Side-chain choices in a minibinder against a polyketide cyclase

The starting design is a 64-residue minibinder that lays two helices and their neighbouring loops across the strands and loops of its target, a polyketide cyclase from Gammaproteobacteria.

Target sequence: MSTPYKEQRSTLIYVPKTSTISTSVDVKATPDQAWEVVGNFAGFDKFVDGLERIEMTGEGIRAVRKKFFADGHLVLEQLNSYDEQKHIMSWSLLFTNMDINNLWSSMRVEALPDGQARVYWDIAGEPANEDTLQPDFEDFIATFAAAALNNAKGLIEQAA

Starting binder: KLYKLDFGYIKEVEYTLEELKEMLELAKEASKIPSDNPKTDKQIEQFVKDFEEFVEEVEELEKQ

A model of the two together, with the target as the first chain:
Amino acid sequence: MSTPYKEQRSTLIYVPKTSTISTSVDVKATPDQAWEVVGNFAGFDKFVDGLERIEMTGEGIRAVRKKFFADGHLVLEQLNSYDEQKHIMSWSLLFTNMDINNLWSSMRVEALPDGQARVYWDIAGEPANEDTLQPDFEDFIATFAAAALNNAKGLIEQAA
Amino acid sequence: KLYKLDFGYIKEVEYTLEELKEMLELAKEASKIPSDNPKTDKQIEQFVKDFEEFVEEVEELEKQ
């Protein structure tokens, strides 16, 4: 019996082939304080520029967030893993009308020796438009993530 | 029984049929939340339809 889903499924649940882009920021706050902000899958509108609204469907693992951007773009993502104690979560793209074919992400907070924290947002993905070069796409993603983490840093440190 | 989706060279991800069904049901519910763009809403409906067909194929495989 053949495995009918192997090469025939191109889009639904796809982990990108590309290298992971890692972006981080150090925050003058504890890991728990950092996680209160960046570990909220439903709350990225608080630190992602241009993200106006998030509508959640379900709770916990497999919950889906629908993100509405000010420019009219829409993103549908699904939570794959969440560990409150280890301060790590991961999610994958289900659908978007942005120039993104696939995207896989994780958010993670590490403790620093002095009790402060480092936040990592790791992203792998590829553009939807064949004319978009992978390095240009990766620069776009890195810039987006760095700006978001810088905003999150401000929120985290203000609340500490 | 685990069902391997071919994600290639970055990471192998395996889901049980029960996990696939949960993923599909939540995606269906999310698709009902309208956007300001009817074209995008239709594209999401098509994505969910394709996902549902995939899960049905996996269900048929489990019966064998």

The binder's first helix runs past target T57, R62 and V64, while its second covers the hydrophobic target residues L74, L94 and F95. The loop between them reaches target E55 and K66, and the binder's N-terminal loop rests against target I13, Y14 and V15. All structures and binding effects here are computed, with nothing measured by experiment.

Each round mutates the template, meaning the best binder so far.

1. What does S35M do to a serine in the loop between the helices that only grazes target F68 and L74? Predicted affinity falls, and the template keeps S35. The variant cannot be placed reliably on the target, so no contacts explain the loss, though methionine may be too long for the space.

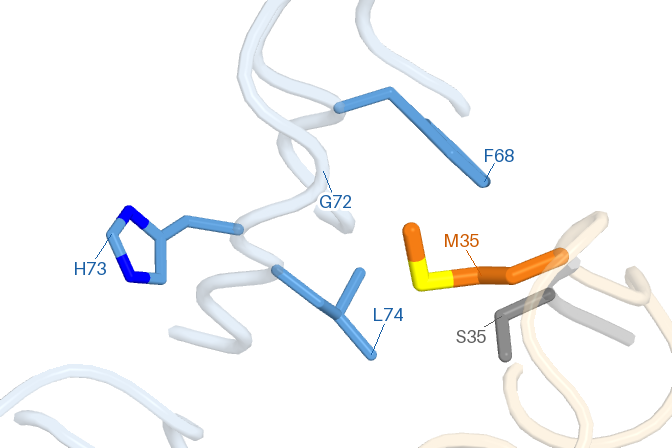
S35M beside target F68 and L74, with the old side chain in gray, the new one in orange and target residues in blue. The close-ups each come from a single predicted structure, whose polar contacts are dashed; the text follows the consensus of the predictions, so the two can differ.

2. How does I44L fare in the second helix, where isoleucine lies against target L74 and F95? It is predicted to be advantageous and enters the template. L44 keeps only the F95 contact, but the binder shifts, bringing its S35 onto target F68 and its T40 onto target L74, while its I33 stops packing against target K66. Leucine branches farther from the backbone, which may let the helix settle more comfortably.

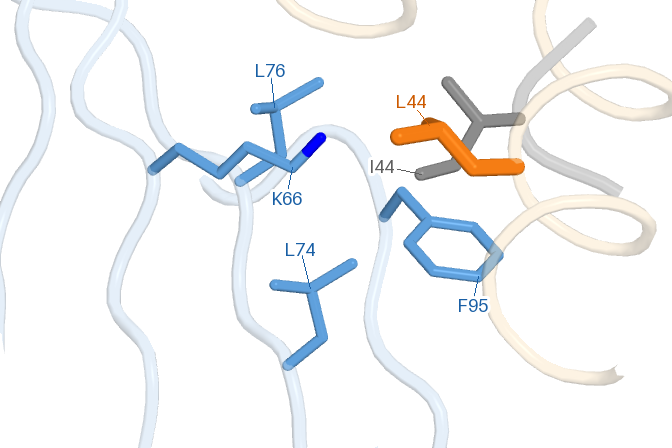
I44L among target K66, L74, L76 and F95.

3. What follows from E12L/L44K, which replaces a loop glutamate touching target Y14 and the leucine on target F95? The predicted loss is large, and neither mutation is kept. No dependable binding arrangement emerges. Burying a charged lysine on a hydrophobic patch is a plausible cause, although the two mutations are not separated.

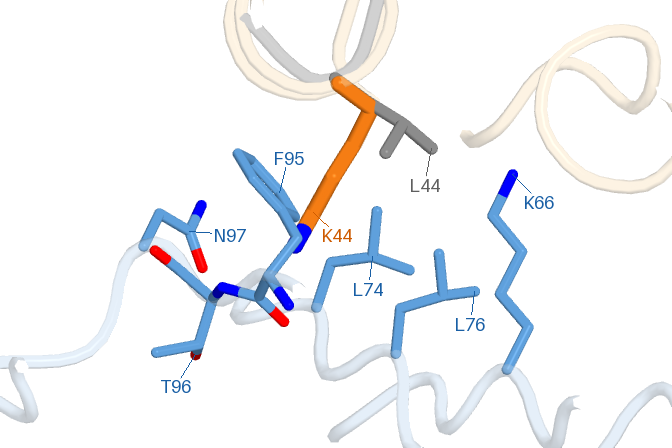
L44K, laid onto the template's pose, near target L74, L76 and F95.

4. What about E12Q/D36K, changing that same glutamate on target Y14 and a loop aspartate with no lasting target contact? Predicted affinity rises, and the pair is carried forward. In a shifted pose, Q12 has no steady partner, while K36 forms a salt bridge with target E52 and a hydrogen bond to the backbone of target A70. Either these links or the removal of two negative charges could account for the gain.

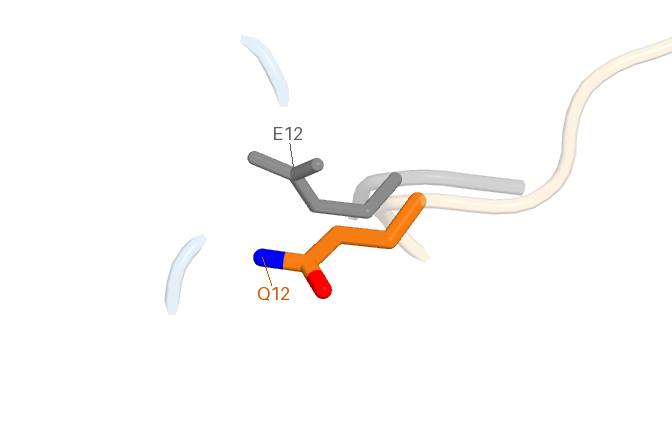
E12Q, with the old binder laid onto the new pose and no target residue near enough to draw.

5. Does I10N matter, at a loop isoleucine that just brushes target L93? It is predicted to be tolerated, with no clear gain, so the template stays. The pose moves, and N10 sits lightly against target S92, L93 and N102. Neither side chain engages much, which may explain why the change in polarity counts for little.

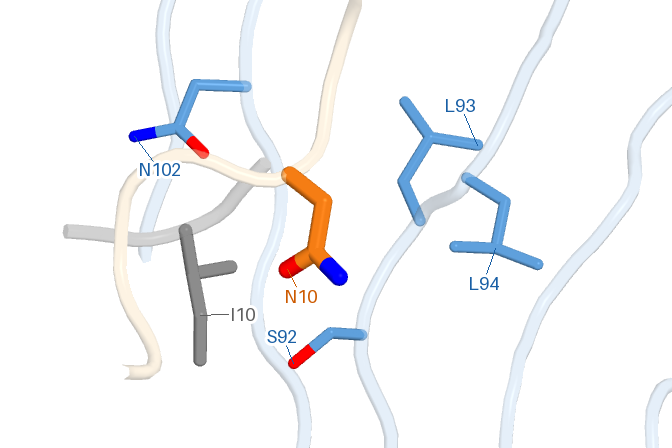
I10N near target S92, L93 and N102, with the old binder laid onto the new pose.

6. What happens with T40A, where the second helix's threonine touches target L74 and N97 and hydrogen-bonds to the latter? The variant is a better predicted binder and becomes the template. A40 retains only target L74, but the binder repositions, adding contacts from its K11, V13 and K36 to target N102, W104 and A70, respectively. A compact nonpolar residue seems to suit this spot well enough to outweigh the lost hydrogen bond.

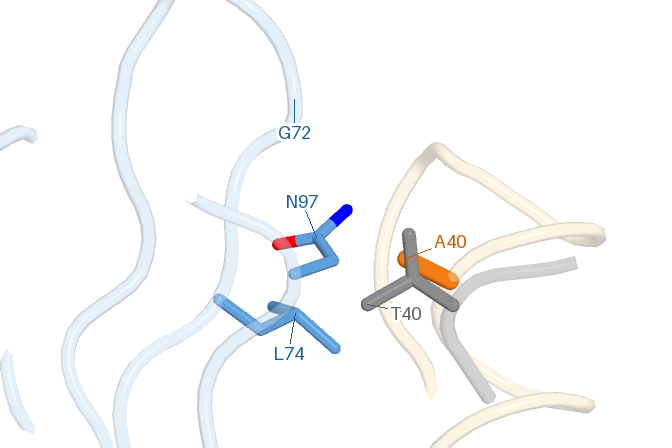
T40A with target G72, L74 and N97.

7. How does I10N/M23L compare, when the loop isoleucine and the first helix's methionine both now rest on target L94? Predicted affinity is higher, and both mutations are kept. N10 only skims target S92, L93 and N102, while L23 meets target Q78 and L94. Binder Y9 gains backbone-to-backbone hydrogen bonds with target N102 and L103, and binder K11 gains a backbone hydrogen bond to target N102, though binder V13 leaves target W104. Round 5 hints that leucine contributes, but the template has since changed, and the two may act together.

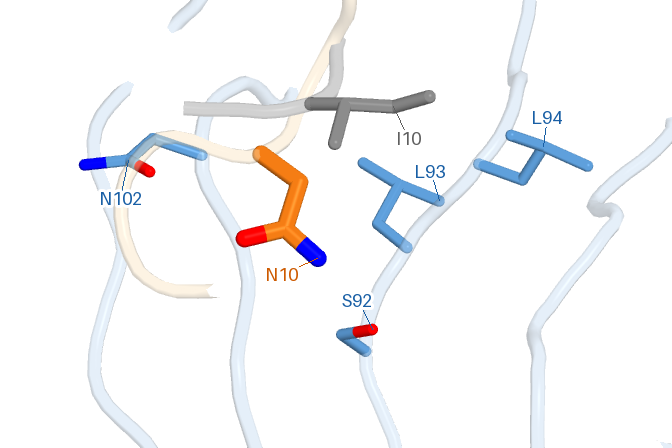
I10N beside target S92, L93, L94 and N102.

8. What comes of I33F/A40E, given that the loop isoleucine contacts target E55, F68 and, through a backbone hydrogen bond, K66, while the alanine sits on target L74? The pair is predicted to be severely damaging and is dropped. F33 loses target F68, E40 reaches target L74 and N97, and the pose shifts, taking binder Y9 off target L93, L94 and F95. A charge beside the target's leucine may be costly, but the bulky ring could share the blame.

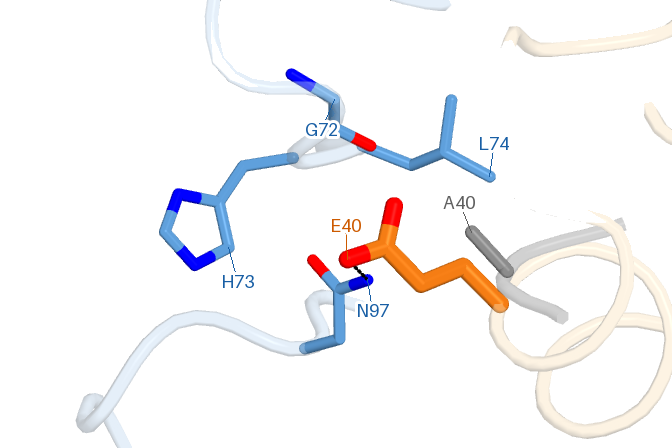
A40E next to target G72, H73, L74 and N97.

9. Where does E22Y/A40F lead, replacing the alanine on target L74 and a first-helix glutamate that touches target Y5 and forms a salt bridge with target R62? Predicted affinity falls sharply, leaving the template unchanged. Y22 lies against target R62, and F40 against target L74 and N97. As the binder moves, its Y15 gains target R62 and Q78, but its Y9 and K11 lose their backbone hydrogen bonds. The phenylalanine may wedge the surfaces apart, though its effect is not isolated.

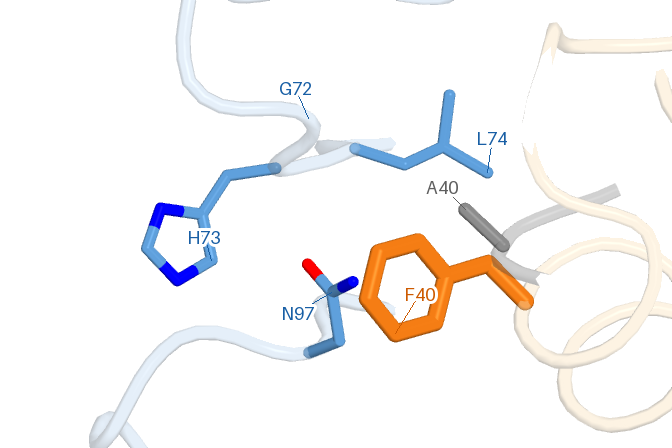
A40F with target G72, H73, L74 and N97.

10. What is the effect of K36V on a loop lysine linked to target E52 and A70? Predicted affinity holds about level, and K36 stays. V36 makes only glancing contact with target G72, and binder Y9 loses its bond to target L103. The salt bridge appears dispensable, perhaps because water competes for such charges, which cautions against crediting it for round 4.

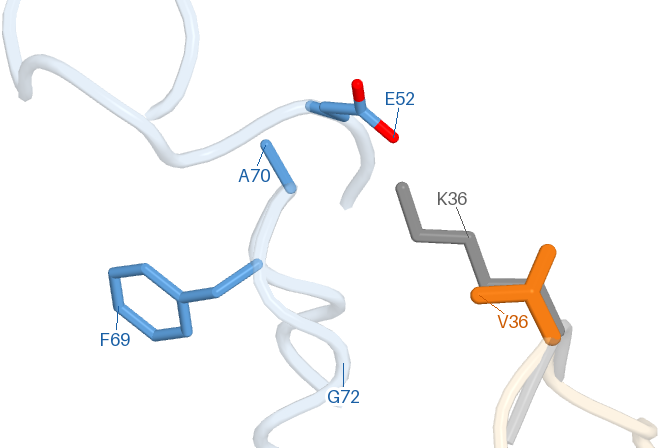
K36V near target E52, A70 and G72.

11. How does S31D/Q43M play out, with the first helix's serine scarcely reaching target K66 and the second helix's glutamine lying on target F95? There is no clear predicted gain or loss, and neither is adopted. D31 remains at the fringe of target K66, forming no salt bridge, while M43 touches target F95 and N97. Both long side chains at position 43 can probably cover the aromatic ring.

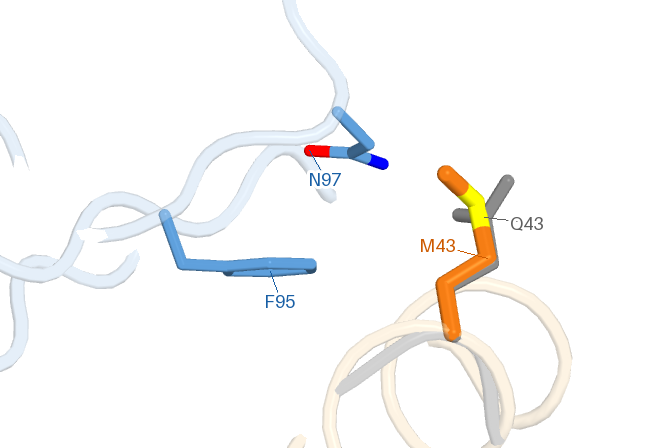
Q43M beside target F95 and N97.

12. Does Q12D change anything, where the loop glutamine lightly touches target I13, P16, N102, W104 and A124? The mutation is predicted to be tolerated but is not carried forward. D12 hydrogen-bonds to target N102, while binder Y9 loses its backbone bond to target L103, so the changes may offset each other.

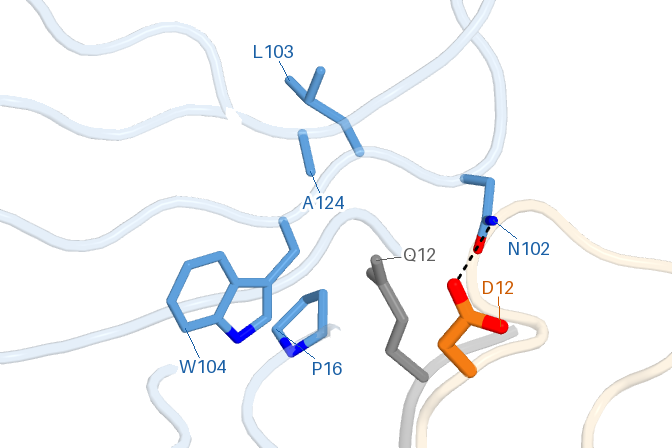
Q12D among target P16, N102, L103, W104 and A124.

13. What does A40V do at the alanine resting on target L74? Predicted affinity is much the same, so alanine remains. V40 contacts target L74, F95 and N97, while binder Y9 loses its bond to target L103 and binder A30 leaves target L76. Valine resembles the original threonine in shape but lacks its hydroxyl, which fits a preference for small nonpolar residues here.

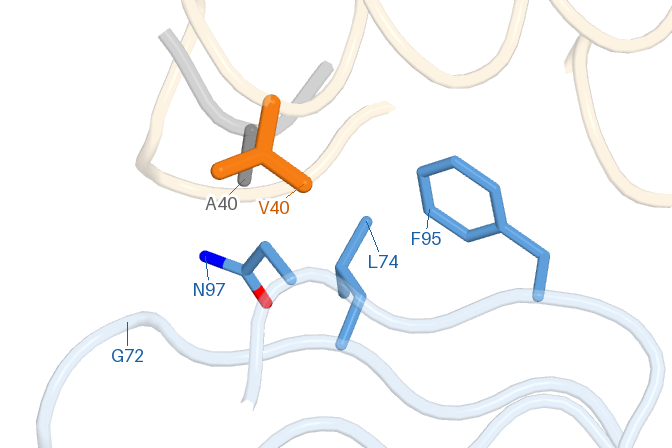
A40V with target L74, F95 and N97.

14. How does the first helix take L23I/A30R, where leucine contacts target Q78 and L94, and alanine touches target L76 and makes a backbone hydrogen bond to target K66? This is a far poorer predicted binder, and the template stands. Its placement is too uncertain to assign contacts. Arginine may crowd the site and repel target K66, although the beta-branched isoleucine could also disturb the helix.

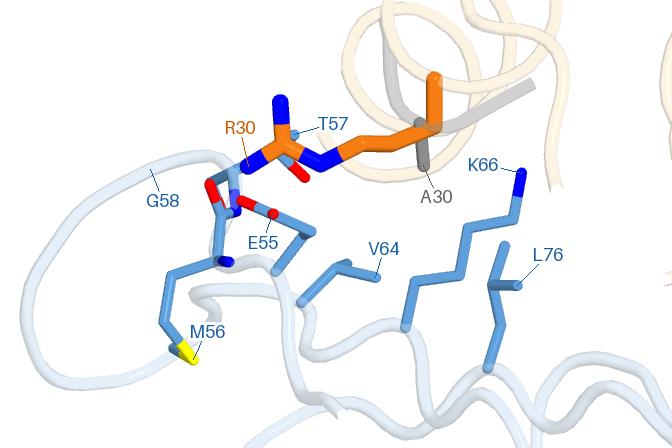
A30R, laid onto the template's pose, near target T57, V64, K66 and L76.

15. What results from V13G, removing a loop side chain that lies against target L12 and I13? It brings a predicted gain and joins the template. G13 merely grazes target Y14, binder N10 now packs against target N102, and binder Y9 loses its bond to target L103. The contacts alone do not explain the gain, but glycine's flexibility may let the loop sit with less strain.

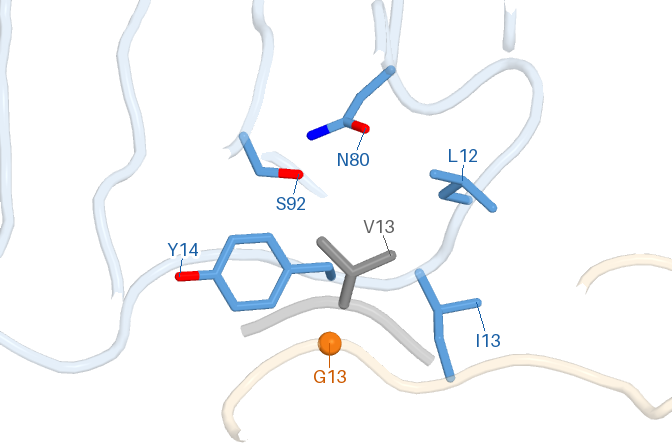
V13G beside target L12, I13 and Y14.

16. How does Q12D behave on this template, where the glutamine rests against target Y14 and N102? Predicted affinity is lower, so Q12 is retained. D12 keeps only target Y14, and binder N10 loses its hydrogen bond to the backbone of target L93 and its contact with target N102. New hydrogen bonds from binder Y9, N10 and E19 to target T96, S92 and T11, respectively, apparently fail to compensate. Glutamine is more engaged than in round 12, which may be why replacing it now has a cost.

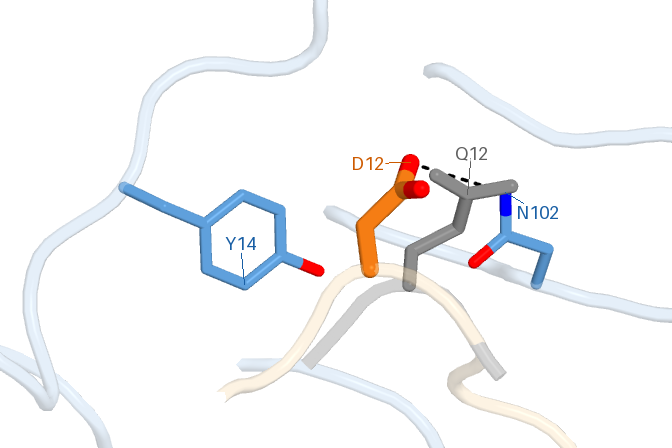
Q12D with target Y14 and N102.

17. What does E22K do by reversing the charge of the glutamate paired with target R62? Predicted affinity is essentially unchanged, and the template keeps E22. K22 finds no steady partner, while binder L26 gains contact with target G58. The flexible lysine may simply turn toward solvent, and the salt bridge seems to contribute little.

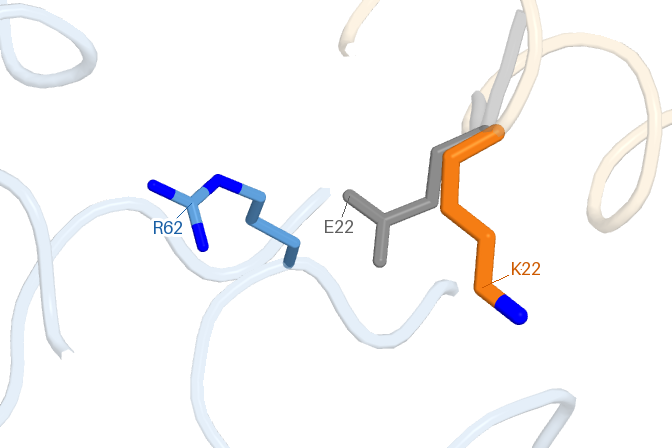
E22K near target R62.

The best design overall is the template from round 15, carrying I10N/E12Q/V13G/M23L/D36K/T40A/I44L. It is a far better predicted binder than the start, and its interface is modelled with confidence.

Final binder: KLYKLDFGYNKQGEYTLEELKELLELAKEASKIPSKNPKADKQLEQFVKDFEEFVEEVEELEKQ

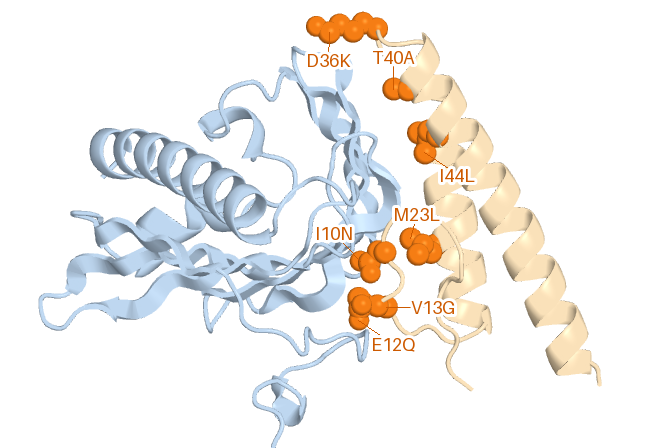
The whole final complex, with the target in pale blue, the binder in pale orange and side chains that differ from the start as orange spheres.

The predictions favor a binder that covers the target's hydrophobic L74, L76, L94 and F95 with well-fitted nonpolar side chains: leucine at binder positions 23 and 44, alanine or valine at 40, and the unvaried F47, with glutamine or methionine alongside at 43. Binder L26, A30, I33 and a small S35 extend the interface over target T57, V64, K66 and F68. In the N-terminal loop, binder Y9, N10 and K11 hydrogen-bond to target L93 and N102, and the favored neighbours are glutamine at 12 and glycine at 13. The salt bridges from binder positions 22 and 36 each appear optional.

The predictions argue against methionine at binder position 35, and against aspartate at 12 once glycine follows it. They also warn against charge or bulk at the close-fitting positions 30, 33, 40 and 44, although that evidence comes from paired mutations.